Client: A methionine in a loop between helices marks the site on my target, a bacterial Hpt domain. The binder is a nanobody.

Target: MTLQECYGKLHGNYEDAKSRLAMDRLIEKFMLKFLDDTSMDLLKTSVAEENIQESFRAAHTLKGVAANLAFTELMERVSELTEQLRPCTEPADEVLYQKVVESYDLTIQAIEAYKAEM

Starting nanobody: EVQLVESGGGLVEAGGSLRLSCVASGLTYGIVVEAWFRQVPGQEREFVSHIERRDGDTYYADSVKGRFTISRDNAKNAMYLQMNELKPDDTAVYYCAAIVFDPDPDGYGQPKAFWGQGTQVTVSS

Structure prediction before any mutation:
């Protein structure tokens, strides 16, 4: 599987990743490092605890990581959740949260499939 | 924004050495990788070497491995490329680049790679 195919599977933008990271070697390296990112675990925990401030902080961080890696779908979904959480007055909206979970799982699945074929 | 300024280019005989410098200024705290590329007119920009800020790990293109050494001075916010055993095929404009992770996640896909203006290296036979 190529990086371009992997980005297609996770609904990302490979050309944007190339413009940001300059070369395939760096795209690959940082894409694989995403498997070690903890923002989603923090989001899941904080949402379950209804800790609004930590939910916002985790979502905001996840949005930044997704944007830097050009994971376009994940970035867009987590952006919506981030904006719903930004006032810090209500817990995570269940529909917005589940959309993030679905895209995150799709993203991880694509990256792991890429890694297995290395 | 990040600004990068290269220096150290020039004319050198084959077998000689040069040391390129790249000084970064501006909002440099987001830099995760610094790199050297080179370009011959009419050709695409070619990767030469990069160094990771966090771990100090280095990578080299096969064409320069063993001859070029990338290094970094954190106090001066500077990156260097020591080029030894230069060949006529090394003649190019050399660019430094900085790969920045956006510290503002509310950004709208701003470019994350910043480039210097280039310094000419000419290796005579």
């Amino acid at each position: 599987m190529t990086l371009q195919e992997c980005y297609g599977k996770l609904h990302g933008n490979y050309e944007d990743a190339k413009s940001r990271l300059a070369m395939d070697r760096l795209i690959e390296k940082f894409m694989l490092k995403f498997l070690d990112d903890t923002s989603m675990d923090l989001l899941k925990t904080s949402v379950a605890e209804e800790n609004i401030q930590e939910s916002f902080r985790a979502a905001h961080t996840l949005k930044g990581v997704a944007a830097n890696l050009a994971f376009t779908e994940l970035m867009e979904r987590v952006s919506e959740l981030t904006e719903q959480l930004r006032p810090c007055t209500e817990p995570a909206d269940e529909v917005l949260y589940q959309k993030v979970v679905e895209s995150y799982d799709l993203t991880i699945q694509a990256i792991e499939a890429y890694k297995a074929e290395m | 924004e990040v600004q990068l300024v290269e220096s150290g280019g020039g004319l050198v005989e084959a077998g000689g050495s040069l040391r390129l410098s790249c000084v970064a200024s501006g909002l440099t705290y987001g830099i995760v990788v610094e790199a050297w590329f080179r370009q011959v007119p009419g050709q695409e920009r070619e990767f030469v070497s990069h160094i990771e800020r966090r771990d100090g790990d280095t990578y080299y293109a096969d064409s320069v491995k063993g001859r070029f050494t990338i290094s970094r001075d954190n106090a001066k916010n500077a990156m260097y490329l020591q080029m030894n055993e230069l060949k006529p095929d090394d003649t190019a404009v050399y660019y430094c680049a900085a790969i920045v992770f956006d510290p503002d996640p509310d950004g709208y896909g701003q470019p994350k790679a910043f480039w210097g203006q280039g310094t000419q290296v000419t290796v005579s036979s």

Consultant: That methionine, M23, lies against the nanobody's framework F37 and F47 and its CDR2 H50. Numbering is sequential along each chain, not by antibody convention. Every structure and binding effect here comes from computation rather than measurement.

Client: What does the mutant Y59->F/F101->P do?

Consultant: Predicted affinity decreases. Originally, CDR2's Y59 rests on target R25, and CDR3's F101 on target F30 and N68. The mutant has no reliable pose, so contacts cannot explain the loss. The starting sequence remains the working design.

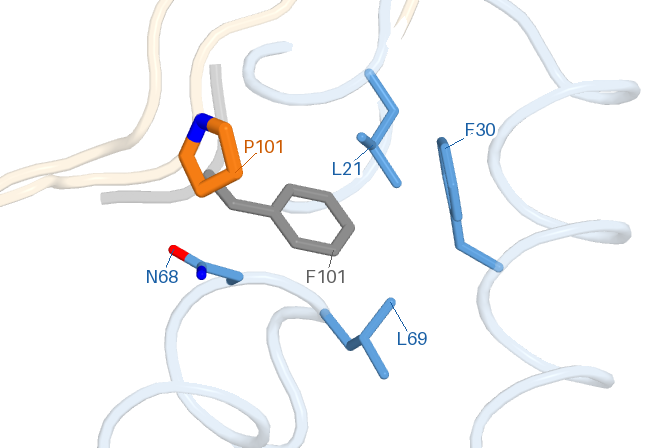
F101->P near target F30 and N68, with the old side chain gray, the new one orange and target residues blue. These views use one predicted model apiece and draw its polar contacts as dashes; the description keeps to bonds found in a majority of the models.

Client: And I99->V/F101->L, in CDR3?

Consultant: Predicted affinity is about unchanged, so neither is kept. Valine preserves isoleucine's contacts with target L21 and L26. L101 lets go of target F30 and N68, suggesting that the aromatic ring is dispensable.

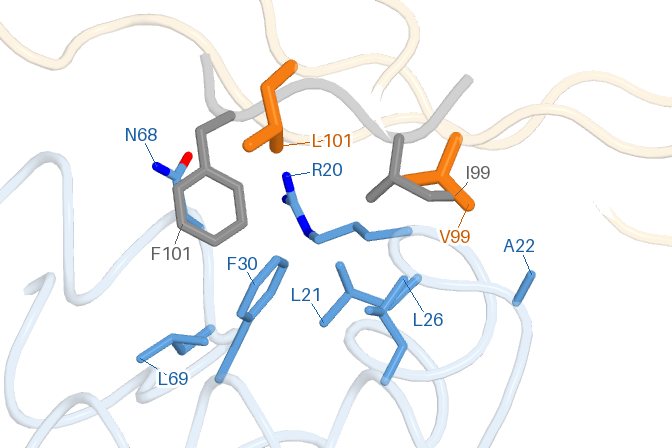
I99->V/F101->L with target L21, L26, F30 and N68.

Client: What about P105->T/K112->R?

Consultant: Predicted affinity decreases, and both are dropped. In CDR3, P105 touches target H60 and K63, while K112 sits against target R20, positive beside positive. Arginine would retain that repulsion, but the mutant's placement is too uncertain to establish a cause.

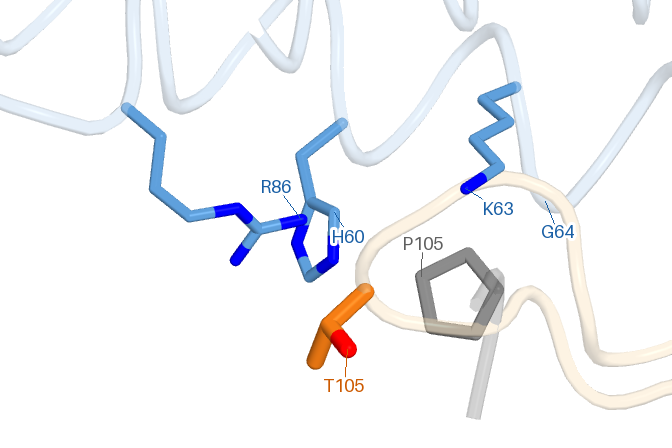
P105->T overlaid on the earlier pose, near target H60 and K63.

Client: How does P111->I/K112->N fare?

Consultant: Predicted affinity increases greatly, making this the working design. P111 has no stable contact, whereas I111 packs against target L21 and N68 and forms backbone hydrogen bonds with R20 and N68. Unlike proline, isoleucine has a backbone NH to donate. Neutral N112 only grazes target R20, removing the like-charge pairing. Either replacement could be responsible. Elsewhere, binder D106 gains a backbone hydrogen bond to target H60, and binder Y108 reaches target G64.

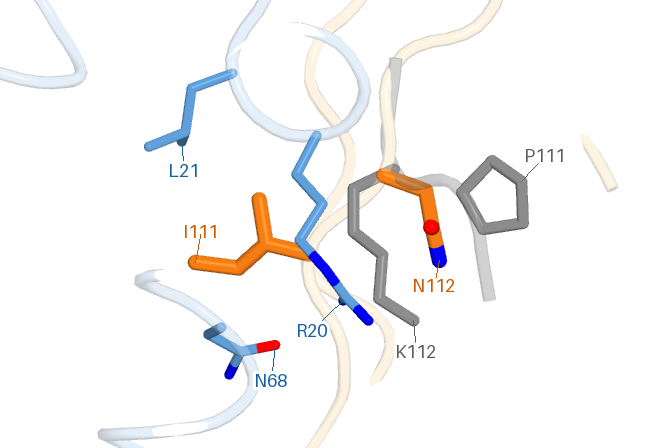
P111->I/K112->N with target R20, L21 and N68, the old binder overlaid on the new pose.

Client: From there, V33->I/Y59->W?

Consultant: That decreases predicted affinity and is set aside. CDR1 position 33 touches target L26 either way. Tryptophan still leans on target R25 but lacks tyrosine's hydrogen bond to it, which may contribute.

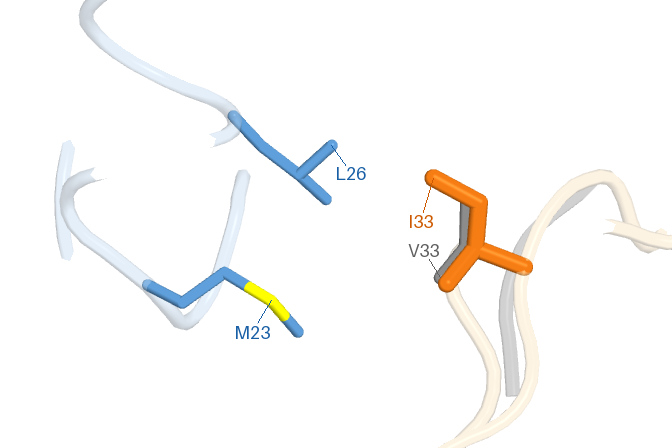
V33->I beside target M23 and L26.

Client: What happens with Y59->F/I111->T?

Consultant: Predicted affinity decreases sharply, so Y59 and I111 stay. F59 lacks the hydroxyl for bonding to target R25. The smaller, polar T111 loses isoleucine's packing and backbone bonds around target R20, L21 and N68, and the pose shifts. I111 plausibly anchors CDR3, although this pair doesn't isolate it.

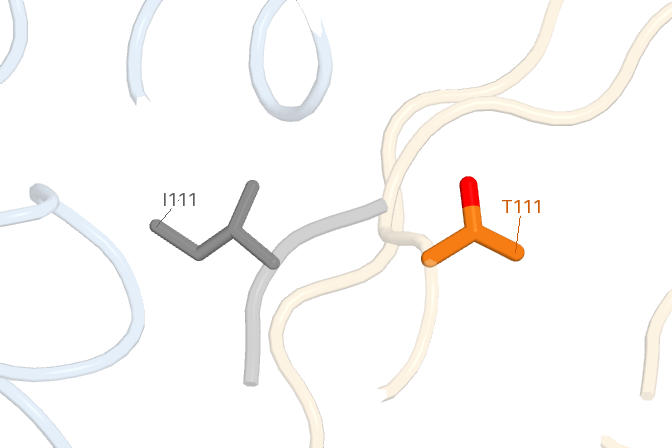
I111->T, the old binder overlaid on the new pose, with no target residue close enough to draw.

Client: And G107->K/Q110->Y, in CDR3?

Consultant: Predicted affinity decreases; neither carries forward. Q110 only brushes target R20 and N68, while Y110 gains packing and a backbone bond at N68. However, K107 loses glycine's faint touch on target H60, and binder D106 and Y108 lose their links to target H60 and G64. Perhaps the loop needs glycine's flexibility.

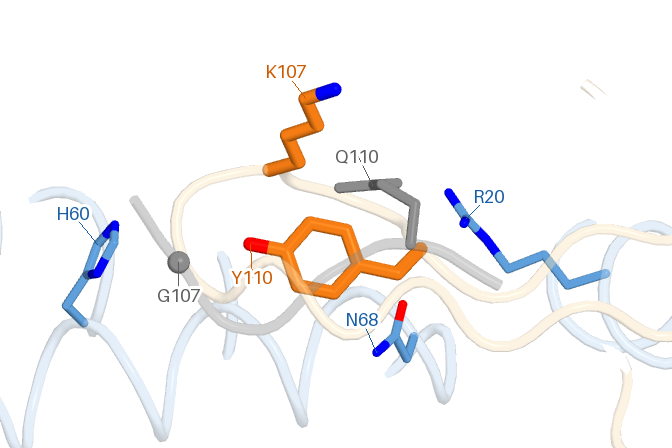
G107->K/Q110->Y with target R20, H60 and N68.

Client: What of P103->L/Q110->V?

Consultant: There is a decrease in predicted affinity, and the working design stands. Binder position 103 has no lasting contact either way, and 110 still skims target R20 and N68. Binder D106 trades its hydrogen bond to target H60 for simple packing, hinting at an altered loop shape.

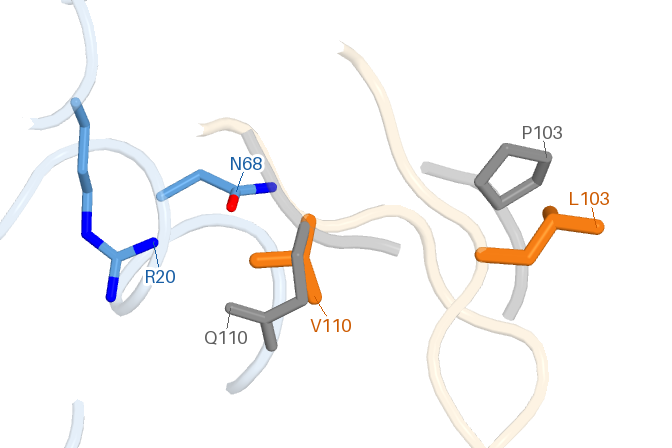
P103->L/Q110->V with target R20 and N68.

Client: How about E52->F/Y108->D?

Consultant: Predicted affinity decreases, so both are discarded. In CDR2, F52 exchanges a salt bridge to target K29 for packing on L26 and K29. D108 touches target H60 and pairs with K63, but abandons tyrosine's seat on G64, V65 and N68. Glycine leaves room on a helix for a flat ring, and the new contacts apparently don't repay the losses.

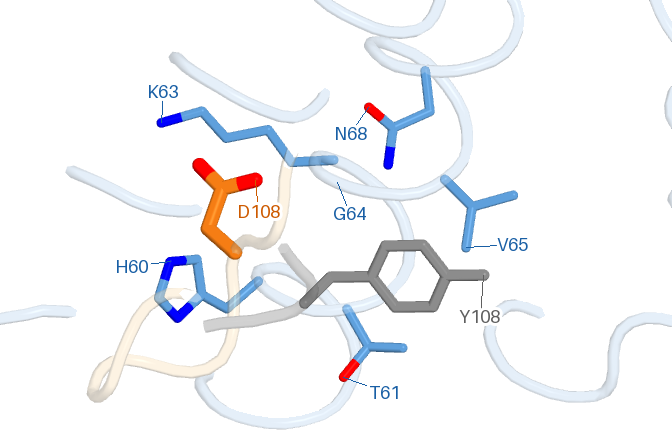
Y108->D with target H60, K63, G64, V65 and N68.

Client: And I99->Q/N112->S?

Consultant: A large decrease in predicted affinity rules that out. Beforehand, I99 contacts target L21 and N112 hardly reaches target R20. The mutant cannot be placed reliably, so a penalty for putting polar glutamine against leucine is only a guess.

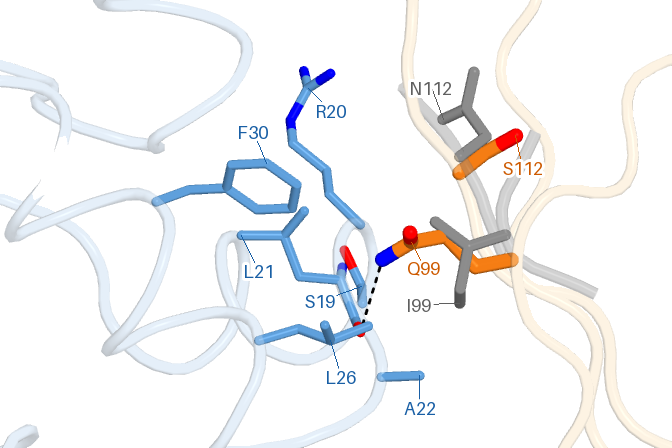
I99->Q/N112->S near target R20, L21 and L26.

Client: What does G107->K/A113->L give?

Consultant: Predicted affinity decreases steeply, and neither is retained. L113 lies against target S19, R20 and A22 but loses alanine's backbone-to-backbone bond with R20. K107 again misses target H60. Binder Y108 leaves target G64 and V65, and framework W115 leaves target A22. Since the other mutant with K107 suffers less, bulk at 113 may be displacing the loop.

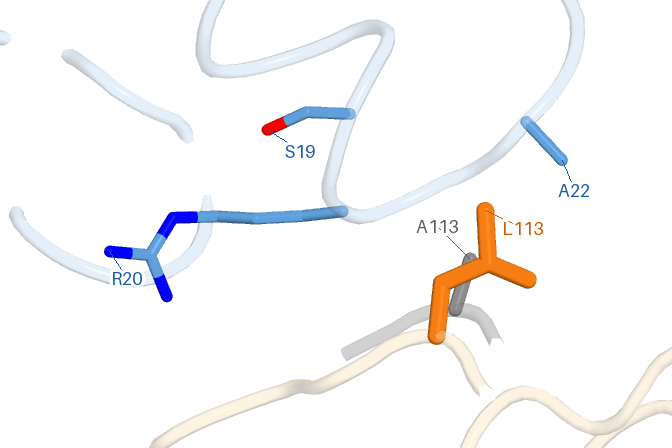
A113->L beside target S19, R20 and A22.

Client: What about V32->I/I99->V?

Consultant: Predicted affinity increases, and this becomes the working design. In CDR1, V32 has no steady contact by this stage, while the longer I32 reaches target F30. V99 touches target L26 as well as L21, where I99 touches only L21. Better hydrophobic fit seems to outweigh losing binder D106's bond to target H60.

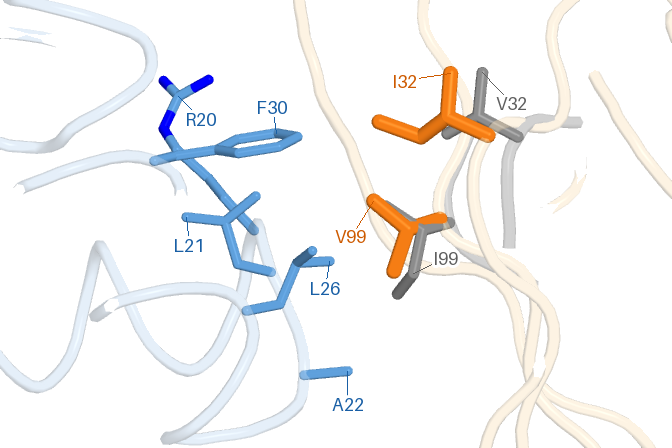
V32->I/I99->V with target L21, L26 and F30.

Client: And G109->P/Q110->V?

Consultant: Predicted affinity holds roughly level, so the working design stays. Proline preserves glycine's backbone bond to target N68, and position 110 remains peripheral to target R20 and N68. Binder I111 adds packing on target R20 without evident benefit.

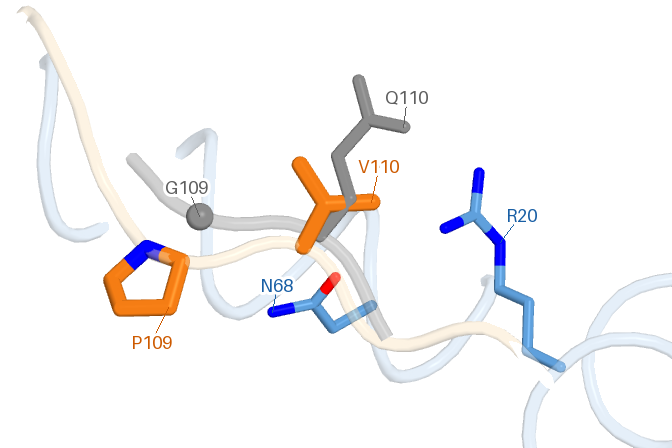
G109->P/Q110->V near target R20 and N68.

Client: How does I111->L/A113->N do?

Consultant: It greatly decreases predicted affinity and is dropped. L111 keeps isoleucine's backbone bonds and packing on target L21 and N68, but loses F30. N113 presses on target R20 and A22 without alanine's backbone bond to R20. That echoes L113, though either replacement may contribute.

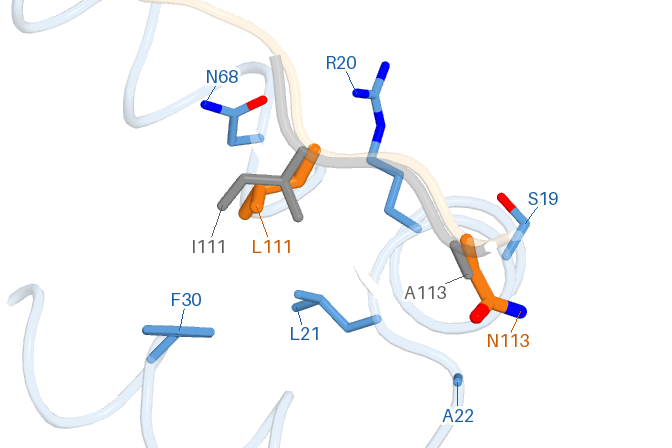
I111->L/A113->N with target R20, L21, A22, F30 and N68.

Client: And V99->I/F101->Q?

Consultant: Predicted affinity is much the same, and neither is adopted. I99 keeps target L21 but loses L26, while position 101 just grazes target N68 either way. Isoleucine and valine again look interchangeable at 99, which points tentatively to I32 for the earlier gain.

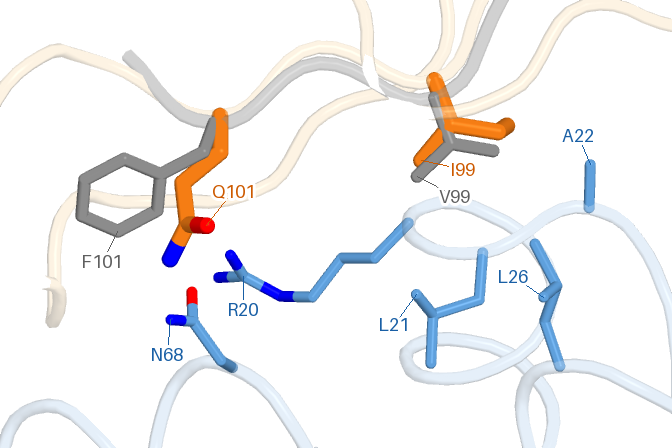
V99->I/F101->Q with target L21, L26 and N68.

Client: Which design comes out best overall?

Consultant: The one carrying V32->I/I99->V/P111->I/K112->N. Its predicted affinity is far above the start's, and its interface is confidently modelled.

Final nanobody: EVQLVESGGGLVEAGGSLRLSCVASGLTYGIIVEAWFRQVPGQEREFVSHIERRDGDTYYADSVKGRFTISRDNAKNAMYLQMNELKPDDTAVYYCAAVVFDPDPDGYGQINAFWGQGTQVTVSS

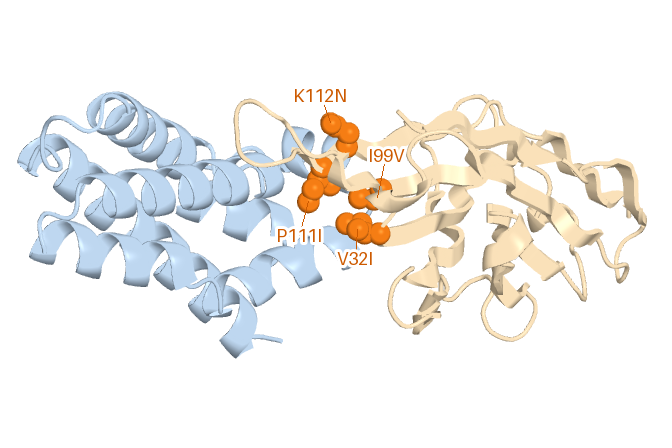
The final complex, target pale blue and binder pale orange, with side chains that differ from the start as orange spheres.

Client: So what does this target want from a binder?

Consultant: The predictions favor hydrophobic cover for target L21, L26 and F30, supplied by binder I32, V33, I111 and valine or isoleucine at 99. The binder's F37, F47 and H50 surround target M23. CDR3 backbone bonds, from 109, 111 and 113, hold target N68 and R20, with small alanine at 113 and neutral asparagine at 112. Favored designs also keep binder Y108 over target G64 and V65, binder E52 paired with target K29, and binder Y59 against target R25.

Because the replacements come in pairs, individual rules are inferences. Still, the predictions argue against polar side chains at binder 99 or 111, positive charge at 112, lysine at 107 and larger residues at 113, where added packing comes with the loss of a backbone hydrogen bond.